Interviewer: The target is a MobA-like NTP transferase domain-containing protein from Verrucomicrobiae, possibly just one domain of it: MPILLPPTQELERPTAIHLLAGGQSRRMGQNKADLMLGPLPLAQWSLRSAESLNQGEVTMVQEDRRSGQGPLAGMETAMLATPARIHLFLTCDMPFVSSRTMGDLMSVSSQHQRIACMQSRGYMGFPMAVPHSTLSRIGDLLDARQHRVQSLLSVPSTLCFAWQEEDAAEAWNINTPEDLAIARECIERDGSVAPLIDRQKPLSCVQGNLS

The starting design is this minibinder: MIDEKEVKKDLKALYSEYLSSALAVKKLFKKSGGSKKSFKKAMKTAEKKYKRRVKEYLKEKKSQ

Structure prediction before any mutation:
């Protein structure tokens, strides 16, 4: 790896938010990020919520240094391009993740200096917040050809949180045309886009020890 | 010979996915105040996806 990592004390940017929109998001002859959900491309739903936080730079990551090696490669690319103490990763698949959830994950990750991620149906995944020091672990995994997000997350130090019932809409994952059709129906109201209501309760930790 | 325990586990996971989708649809419509007609259409599409996924899964397992 020819890139030198800056020391942690030199990372003046407290947070950076990244939308992963690279290779795996391509479906139906088009980039999934560009598919329309009401008046906005799919990617813009997540970006709008992230931008409303006013907590660091928000970027879209469409290419990676390790071409075709999955989400970990996109994360590596993003962290190298925009160094920050804490990185939040979003995907286009989950357009309804709230700014409150995003902020909570970054706060917990920063406070404990540990990965903080959401879990859906028993699988840890996105959205997730990671300390910048995680970059070396991601690089090691990719060098060892371990491309699965689970390889990064399946360690005792990972803080994992479950979606509460009132927040089930945020966990909506768009993987098929039916998923998108359902989402389109849910947000349409007489030619307008329905407002989304933020979560009111703290995240519920299901893995990891919080003190 | 098909592993019945593994198939039962996988079918439960597909059903759980459907239940999660149904809950998400209900919550979105409650928050948005969407029409009853749109709600029923969304729920029907979620059920159709579930049935399609079950059929595809069973076909795949028979071809193994």
């Amino acid at each position: 790896m020819p890139i030198l990592l800056p020391p942690t004390q030199e990372l003046e940017r407290p947070t950076a938010i990244h939308l992963l929109a690279g290779g795996q998001s391509r479906r139906m002859g088009q980039n999934k990020a560009d598919l329309m959900l009401g008046p906005l491309p799919l990617a813009q739903w997540s970006l709008r919520s992230a931008e409303s936080l006013n907590q660091g730079e928000v970027t879209m990551v469409q290419e990676d240094r390790r071409s075709g090696q999955g989400p970990l490669a996109g994360m590596e690319t993003a962290m190298l391009a925009t160094p920050a103490r804490i990185h939040l990763f979003l995907t286009c698949d989950m357009p309804f993740v709230s700014s409150r959830t995003m902020g909570d994950l970054m706060s917990v990750s920063s406070q404990h200096q540990r990965i903080a991620c959401m879990q859906s149906r028993g699988y840890m995944g996105f959205p997730m917040a990671v300390p910048h020091s995680t970059l070396s672990r991601i690089g090691d995994l990719l060098d060892a050809r371990q491309h699965r997000v689970q390889s990064l997350l399946s360690v005792p130090s990972t803080l994992c949180f479950a979606w509460q019932e009132e927040d089930a809409a945020e966990a909506w994952n768009i993987n098929t045309p039916e998923d998108l059709a359902i989402a389109r129906e849910c947000i349409e109201r007489d030619g307008s886009v329905a407002p989304l209501i933020d979560r009111q309760k703290p995240l519920s930790c299901v893995q990891g020890n919080l003190s | 010979m098909i592993d019945e325990k593994e198939v039962k586990k996988d079918l439960k996971a597909l059903y759980s996915e459907y239940l999660s989708s149904a809950l998400a649809v209900k919550k979105l419509f409650k928050k948005s105040g969407g029409s009853k007609k749109s709600f029923k259409k969304a729920m029907k599409t979620a059920e159709k996806k579930y049935k399609r996924r079950v059929k595809e899964y069973l076909k795949e397992k028979k071809s193994q």

How does it sit?

Designer: Two helices meet the target. On the first, binder A24, V25 and L28 cover a largely nonpolar patch formed by target F96, A169, W172 and C186, while binder E17 lies against target R121. On the second, binder K41, K49 and R52 form salt bridges with target E185, D179 and E178, respectively. All structures and binding effects here come from computation, not measurement. In what follows, residues numbered up to 64 are the binder's, and higher ones the target's.

Interviewer: Take E to R at position 17, where the glutamate rests against R121. What is the impact on binding strength?

Designer: Predicted strength falls sharply, and the variant has no reliable placement. Two positive side chains would face each other and probably repel. E17 stays.

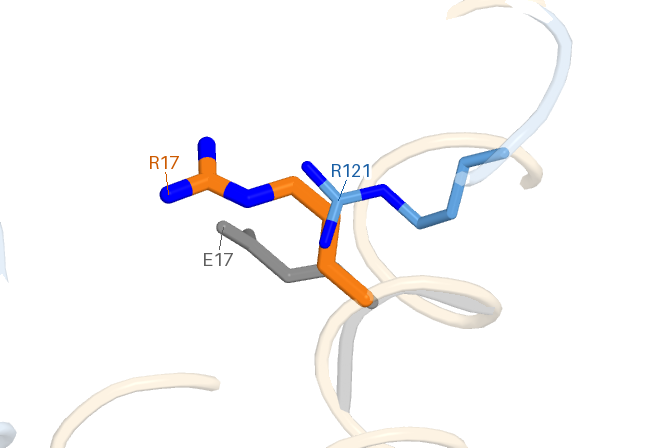
E to R at position 17 overlaid on the earlier pose near R121, with the old side chain gray, the new one orange and target residues blue. Dashes in these pictures mark polar contacts in a single prediction; the text goes by what most predictions agree on, which may be fewer bonds.

Interviewer: L28 contacts F96, A169 and C186. Gain, loss or no change from L to N at position 28?

Designer: A large predicted loss, with no convincing bound arrangement. An amide likely gives up water here without finding hydrogen-bond partners. Leucine remains.

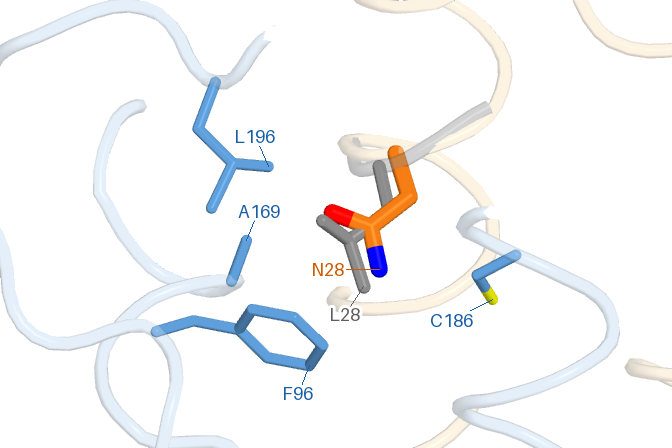
L to N at position 28, overlaid on the earlier pose among F96, A169, C186 and L196.

Interviewer: A46 only grazes I182. Is A to G at position 46 enhancing, neutral or detrimental?

Designer: Roughly neutral for predicted affinity. Glycine grazes I182 too, though L28 loses contact with A169. The methyl group seems to contribute little, and the working design is unchanged.

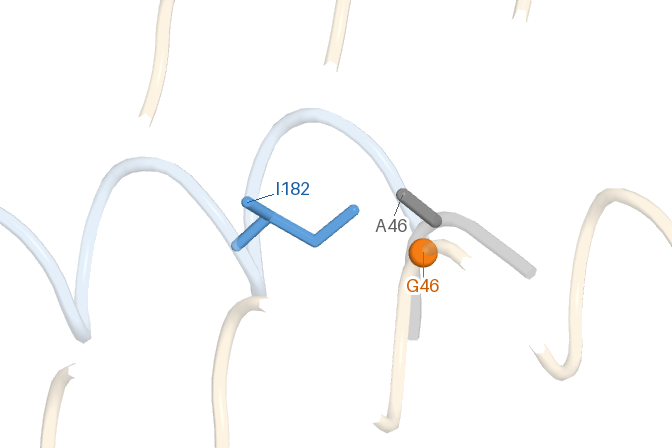
A to G at position 46, beside I182.

Interviewer: A24 lies on W172, while K49 touches E178 and pairs with D179. What do A to S at position 24 and K to S at position 49 do together?

Designer: Predicted binding weakens, so neither is kept. S24 stays on W172 and hydrogen-bonds to the A168 backbone, and V25 reaches I182. S49 touches E178 but lacks the salt bridge. That missing charge pair may be responsible, although the replacements are not separated.

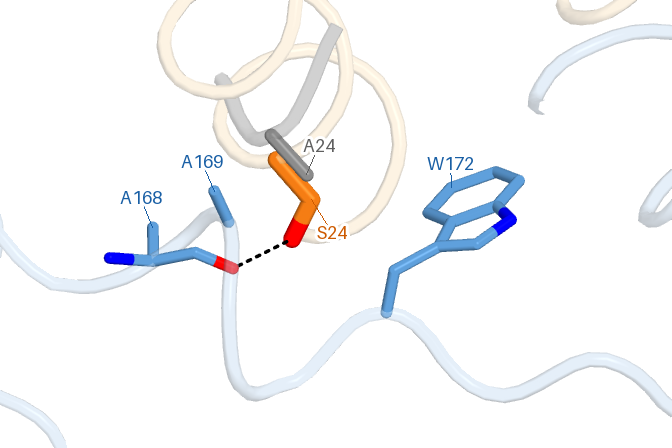
A to S at position 24, near A168, A169 and W172.

Interviewer: K31 leans on I197 and hydrogen-bonds to its backbone. Gain, loss or no change from K to A at position 31?

Designer: A predicted gain, and this becomes the working design. Alanine touches L196 instead, while F29 loses contact with E185 and C186. The contacts alone don't explain the improvement; perhaps a small nonpolar group suits this hydrophobic stretch better than a long, charged one.

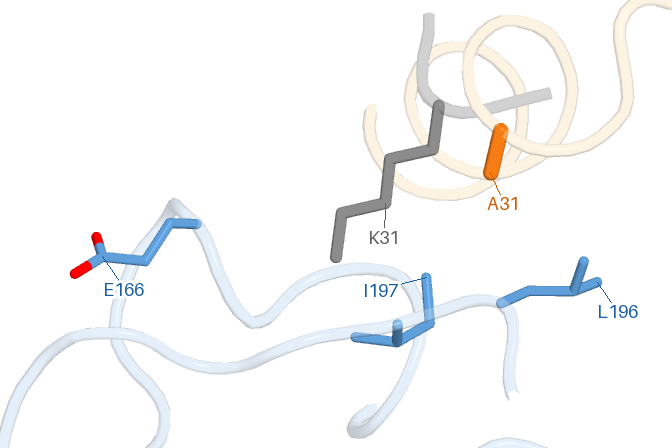
K to A at position 31, near E166, L196 and I197.

Interviewer: Back to the glutamate against R121. How would you classify E to D at position 17?

Designer: About neutral in the prediction. Aspartate forms a salt bridge with R121, and A31 slips off L196. The shorter acid apparently serves just as well, but E17 is retained.

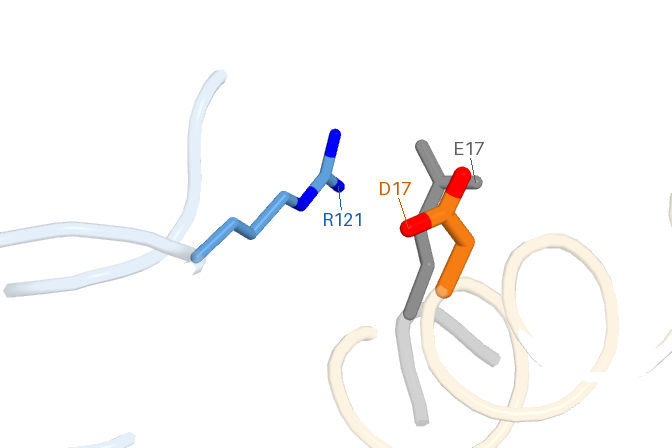
E to D at position 17, beside R121.

Interviewer: L23 rests on E165 and A168. How does L to N at position 23 affect binding strength?

Designer: It is predicted to decrease. Asparagine keeps only A168, and the contact between A31 and L196 disappears. Leucine probably covers this surface better, including the carbon portion of E165, and it stays.

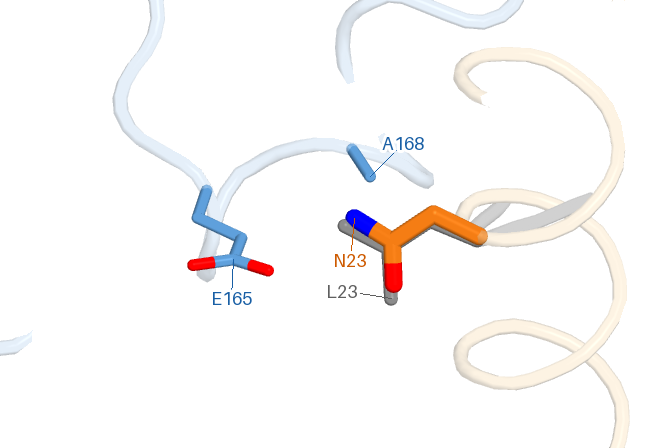
L to N at position 23, with E165 and A168.

Interviewer: L28 now touches F96, A169, W172 and C186. Gain, loss or no change from L to E at position 28?

Designer: A heavy predicted loss, with no dependable docking. Burying an unpaired charge among those side chains is likely costly. The variant is dropped.

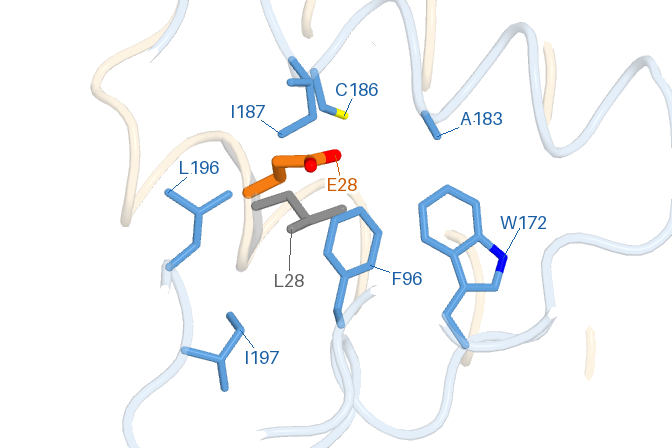
L to E at position 28, overlaid on the earlier pose near F96, W172 and C186.

Interviewer: T45 contacts I182. Is T to L at position 45 enhancing, neutral or detrimental?

Designer: Enhancing for predicted affinity, so it joins the working design. Leucine touches both A181 and I182. Its longer carbon framework probably covers more of this nonpolar spot on the target helix.

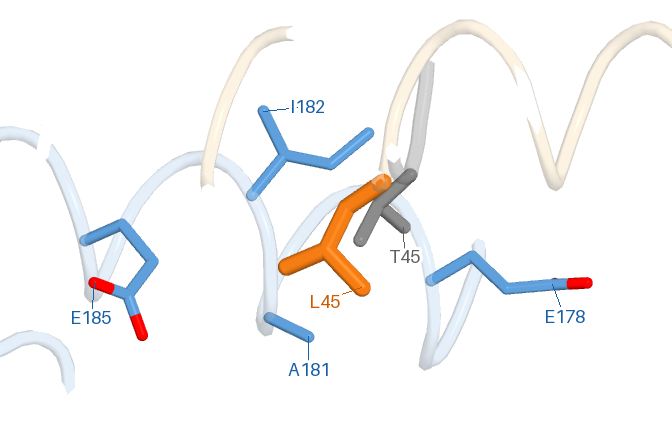
T to L at position 45, among E178, A181, I182 and E185.

Interviewer: R52 forms a salt bridge with E178. What is the impact of R to K at position 52?

Designer: Predicted strength is essentially unaffected. Lysine makes the same bridge, suggesting that either positive side chain will do. Arginine remains.

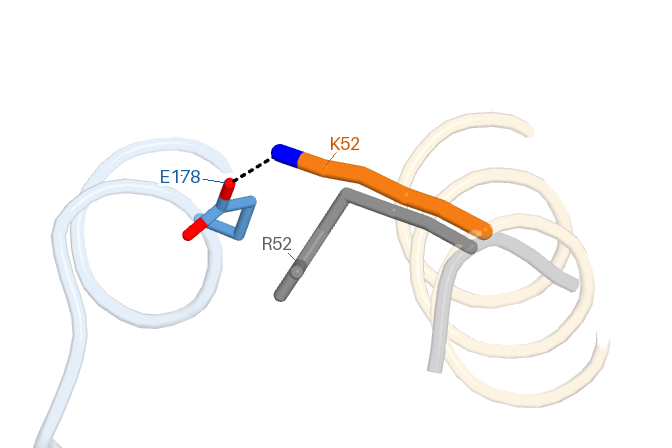
R to K at position 52, beside E178.

Interviewer: K49 lies against E178 and bridges to D179. Gain, loss or no change from K to P at position 49?

Designer: A predicted loss, so lysine stays. Proline touches E178 without the bridge. L23 comes off E165 and A168, and L45 off A181, while S21 meets W172 and S38 hydrogen-bonds to E185. The missing charge may matter, as with serine here, and proline could also distort the helix.

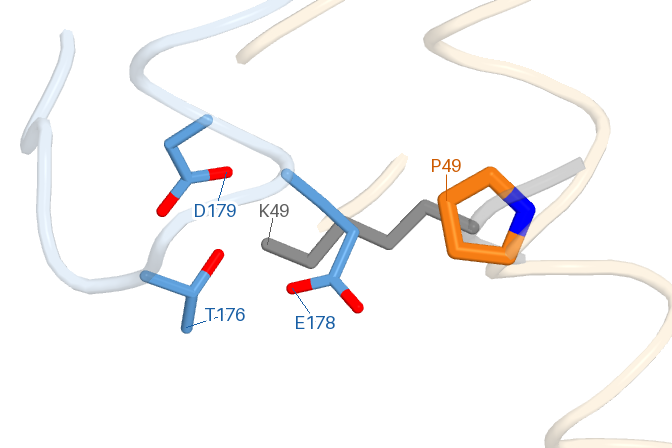
K to P at position 49, near T176, E178 and D179.

Interviewer: K27 touches E166, and F29 covers E185 and C186 in the working design. How would you classify K to I at position 27 with F to V at position 29?

Designer: Enhancing, by prediction, and both are carried forward. I27 keeps E166 and adds A169. V29 touches only C186, and K41 loses its salt bridge to E185. A snugger nonpolar fit is plausible, but neither replacement can take the credit alone.

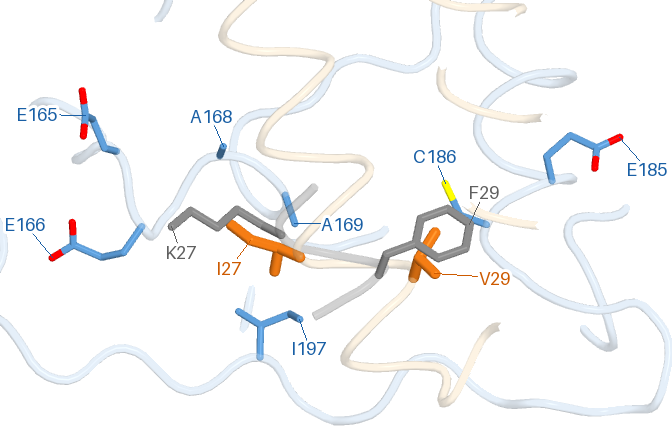
K to I at position 27 and F to V at position 29, near E166, A169, E185 and C186.

Interviewer: K62 makes no lasting contact with the target. What does K to A at position 62 do to binding strength?

Designer: Predicted strength hardly moves. Alanine makes no lasting contact either, presumably because this end lies away from the interface. The replacement is not adopted.

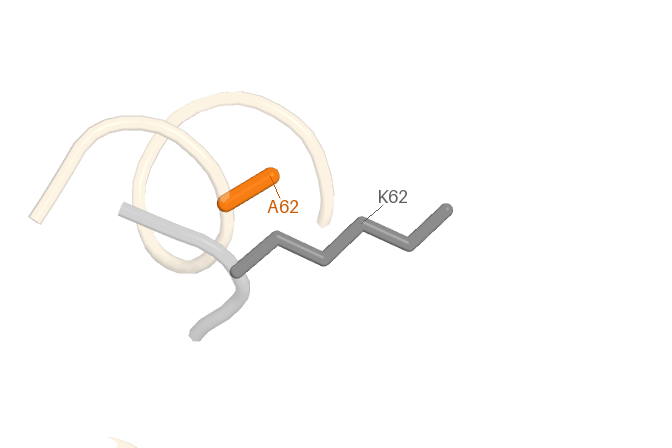
K to A at position 62, with no target residue close enough to draw.

Interviewer: E17 now both touches R121 and forms a salt bridge with it. Gain, loss or no change from E to M at position 17?

Designer: A large predicted loss. Methionine still touches R121, K41 regains its bridge to E185, and A42 meets E185 as well. Since aspartate is tolerated while arginine and methionine fare badly, negative charge seems to be what counts. Glutamate stays.

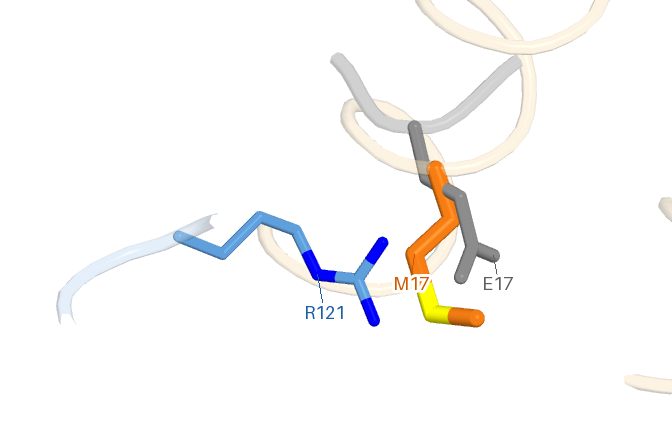
E to M at position 17, beside R121.

Interviewer: V25 sits on C186, and A42 just brushes I182, E185 and C186. Are V to M at position 25 and A to F at position 42 together enhancing, neutral or detrimental?

Designer: Strongly detrimental in the prediction, with no trustworthy placement, so both are discarded. The larger side chains may crowd the target helix around C186, though either could be responsible.

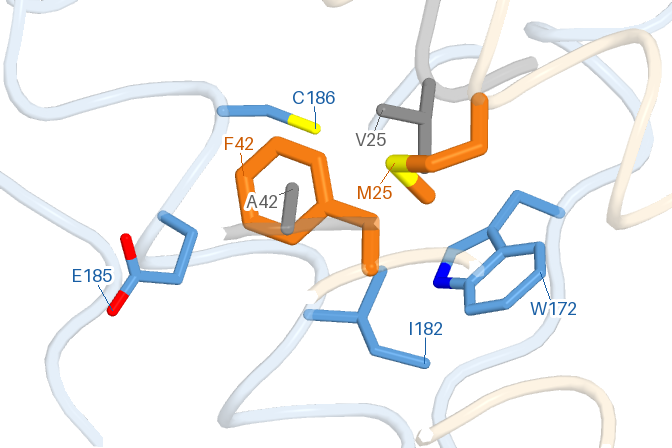
V to M at position 25 and A to F at position 42, overlaid on the earlier pose near W172, I182, E185 and C186.

Interviewer: I27 contacts E166 and A169, and A46 skims I182. What is the impact of I to K at position 27 with A to L at position 46?

Designer: Predicted binding is about the same, and neither is kept. K27 touches only E166, L46 settles against I182, V25 reaches W172, and S32 meets I187. Either the effects offset each other, or isoleucine matters little at position 27.

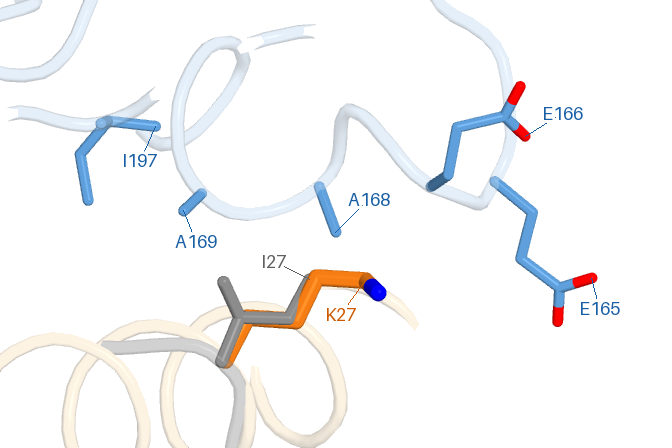
I to K at position 27, near E165, E166 and A169.

Interviewer: L45 covers A181 and I182. Gain, loss or no change from L to K at position 45?

Designer: No real predicted change, so leucine remains. Lysine keeps both contacts and adds E185. Elsewhere, S32 hydrogen-bonds to the C186 backbone, A46 meets I182, and E17 loses its close packing against R121. Lysine's carbon chain can probably stand in for leucine, suggesting that reach matters here.

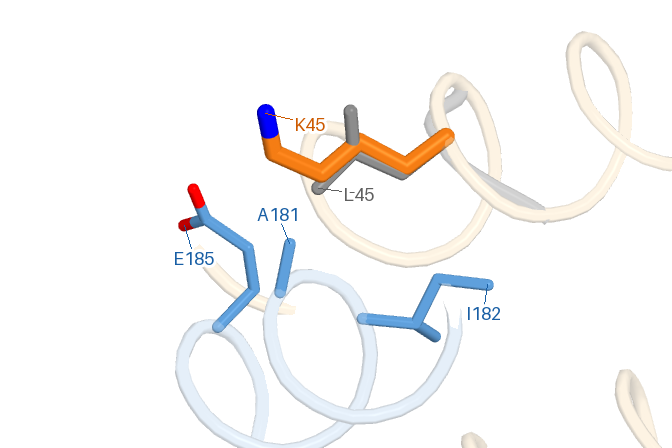
L to K at position 45, with A181, I182 and E185.

Interviewer: L28 currently touches F96, W172 and C186. How would you classify L to T at position 28?

Designer: Roughly neutral for predicted affinity, and leucine stays. Threonine holds the same contacts, V25 gains W172, and S32 hydrogen-bonds to the C186 backbone. Unlike asparagine or glutamate, threonine offers a methyl group and only a small polar part, which may explain the tolerance, although the surrounding design has also changed.

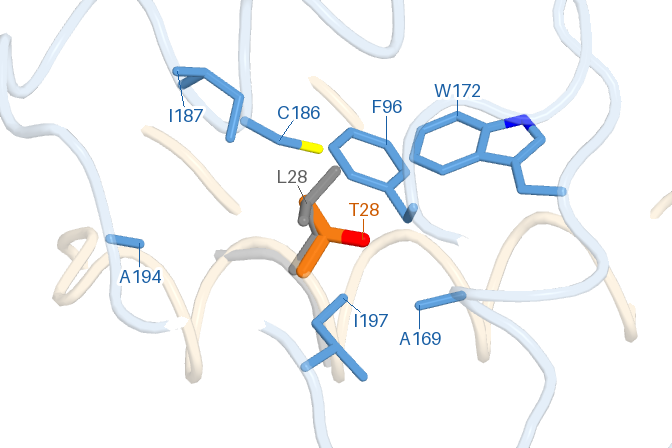
L to T at position 28, near F96, W172 and C186.

Interviewer: Which design comes out best overall?

Designer: The one combining K to A at position 31, T to L at position 45, K to I at position 27 and F to V at position 29. Its predicted binding is far better than the start's, and its modelled interface is confident: MIDEKEVKKDLKALYSEYLSSALAVKILVKASGGSKKSFKKAMKLAEKKYKRRVKEYLKEKKSQ

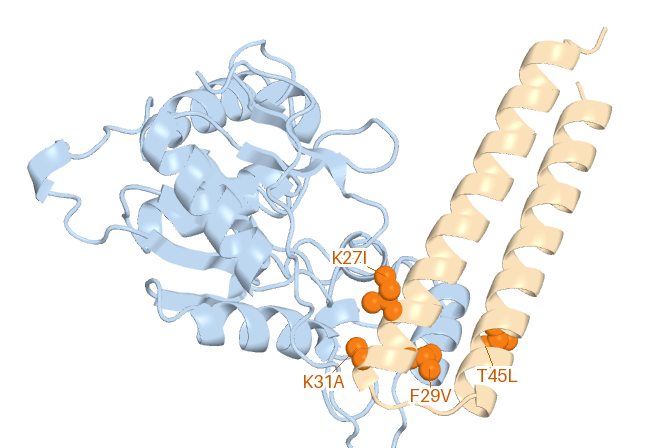
The whole final complex, with the target pale blue, the binder pale orange and side chains that differ from the start as orange spheres.

Interviewer: What does this target want from a binder?

Designer: The predictions favor a compact, mostly nonpolar face flanked by complementary charges. Position 28 takes leucine or threonine against F96, W172 and C186, with A24, V25, I27 and V29 around it and L23 on E165 and A168. Alanine is preferred to lysine at 31, and position 45 suits a side chain long enough to cover A181 and I182. Position 17 needs an acid facing R121, while lysine at 49 and either arginine or lysine at 52 suit D179 and E178.

They argue against losing the negative charge at 17, asparagine at 23 or 28, glutamate at 28, proline at 49, serines at both 24 and 49, and enlarging 25 and 42 together.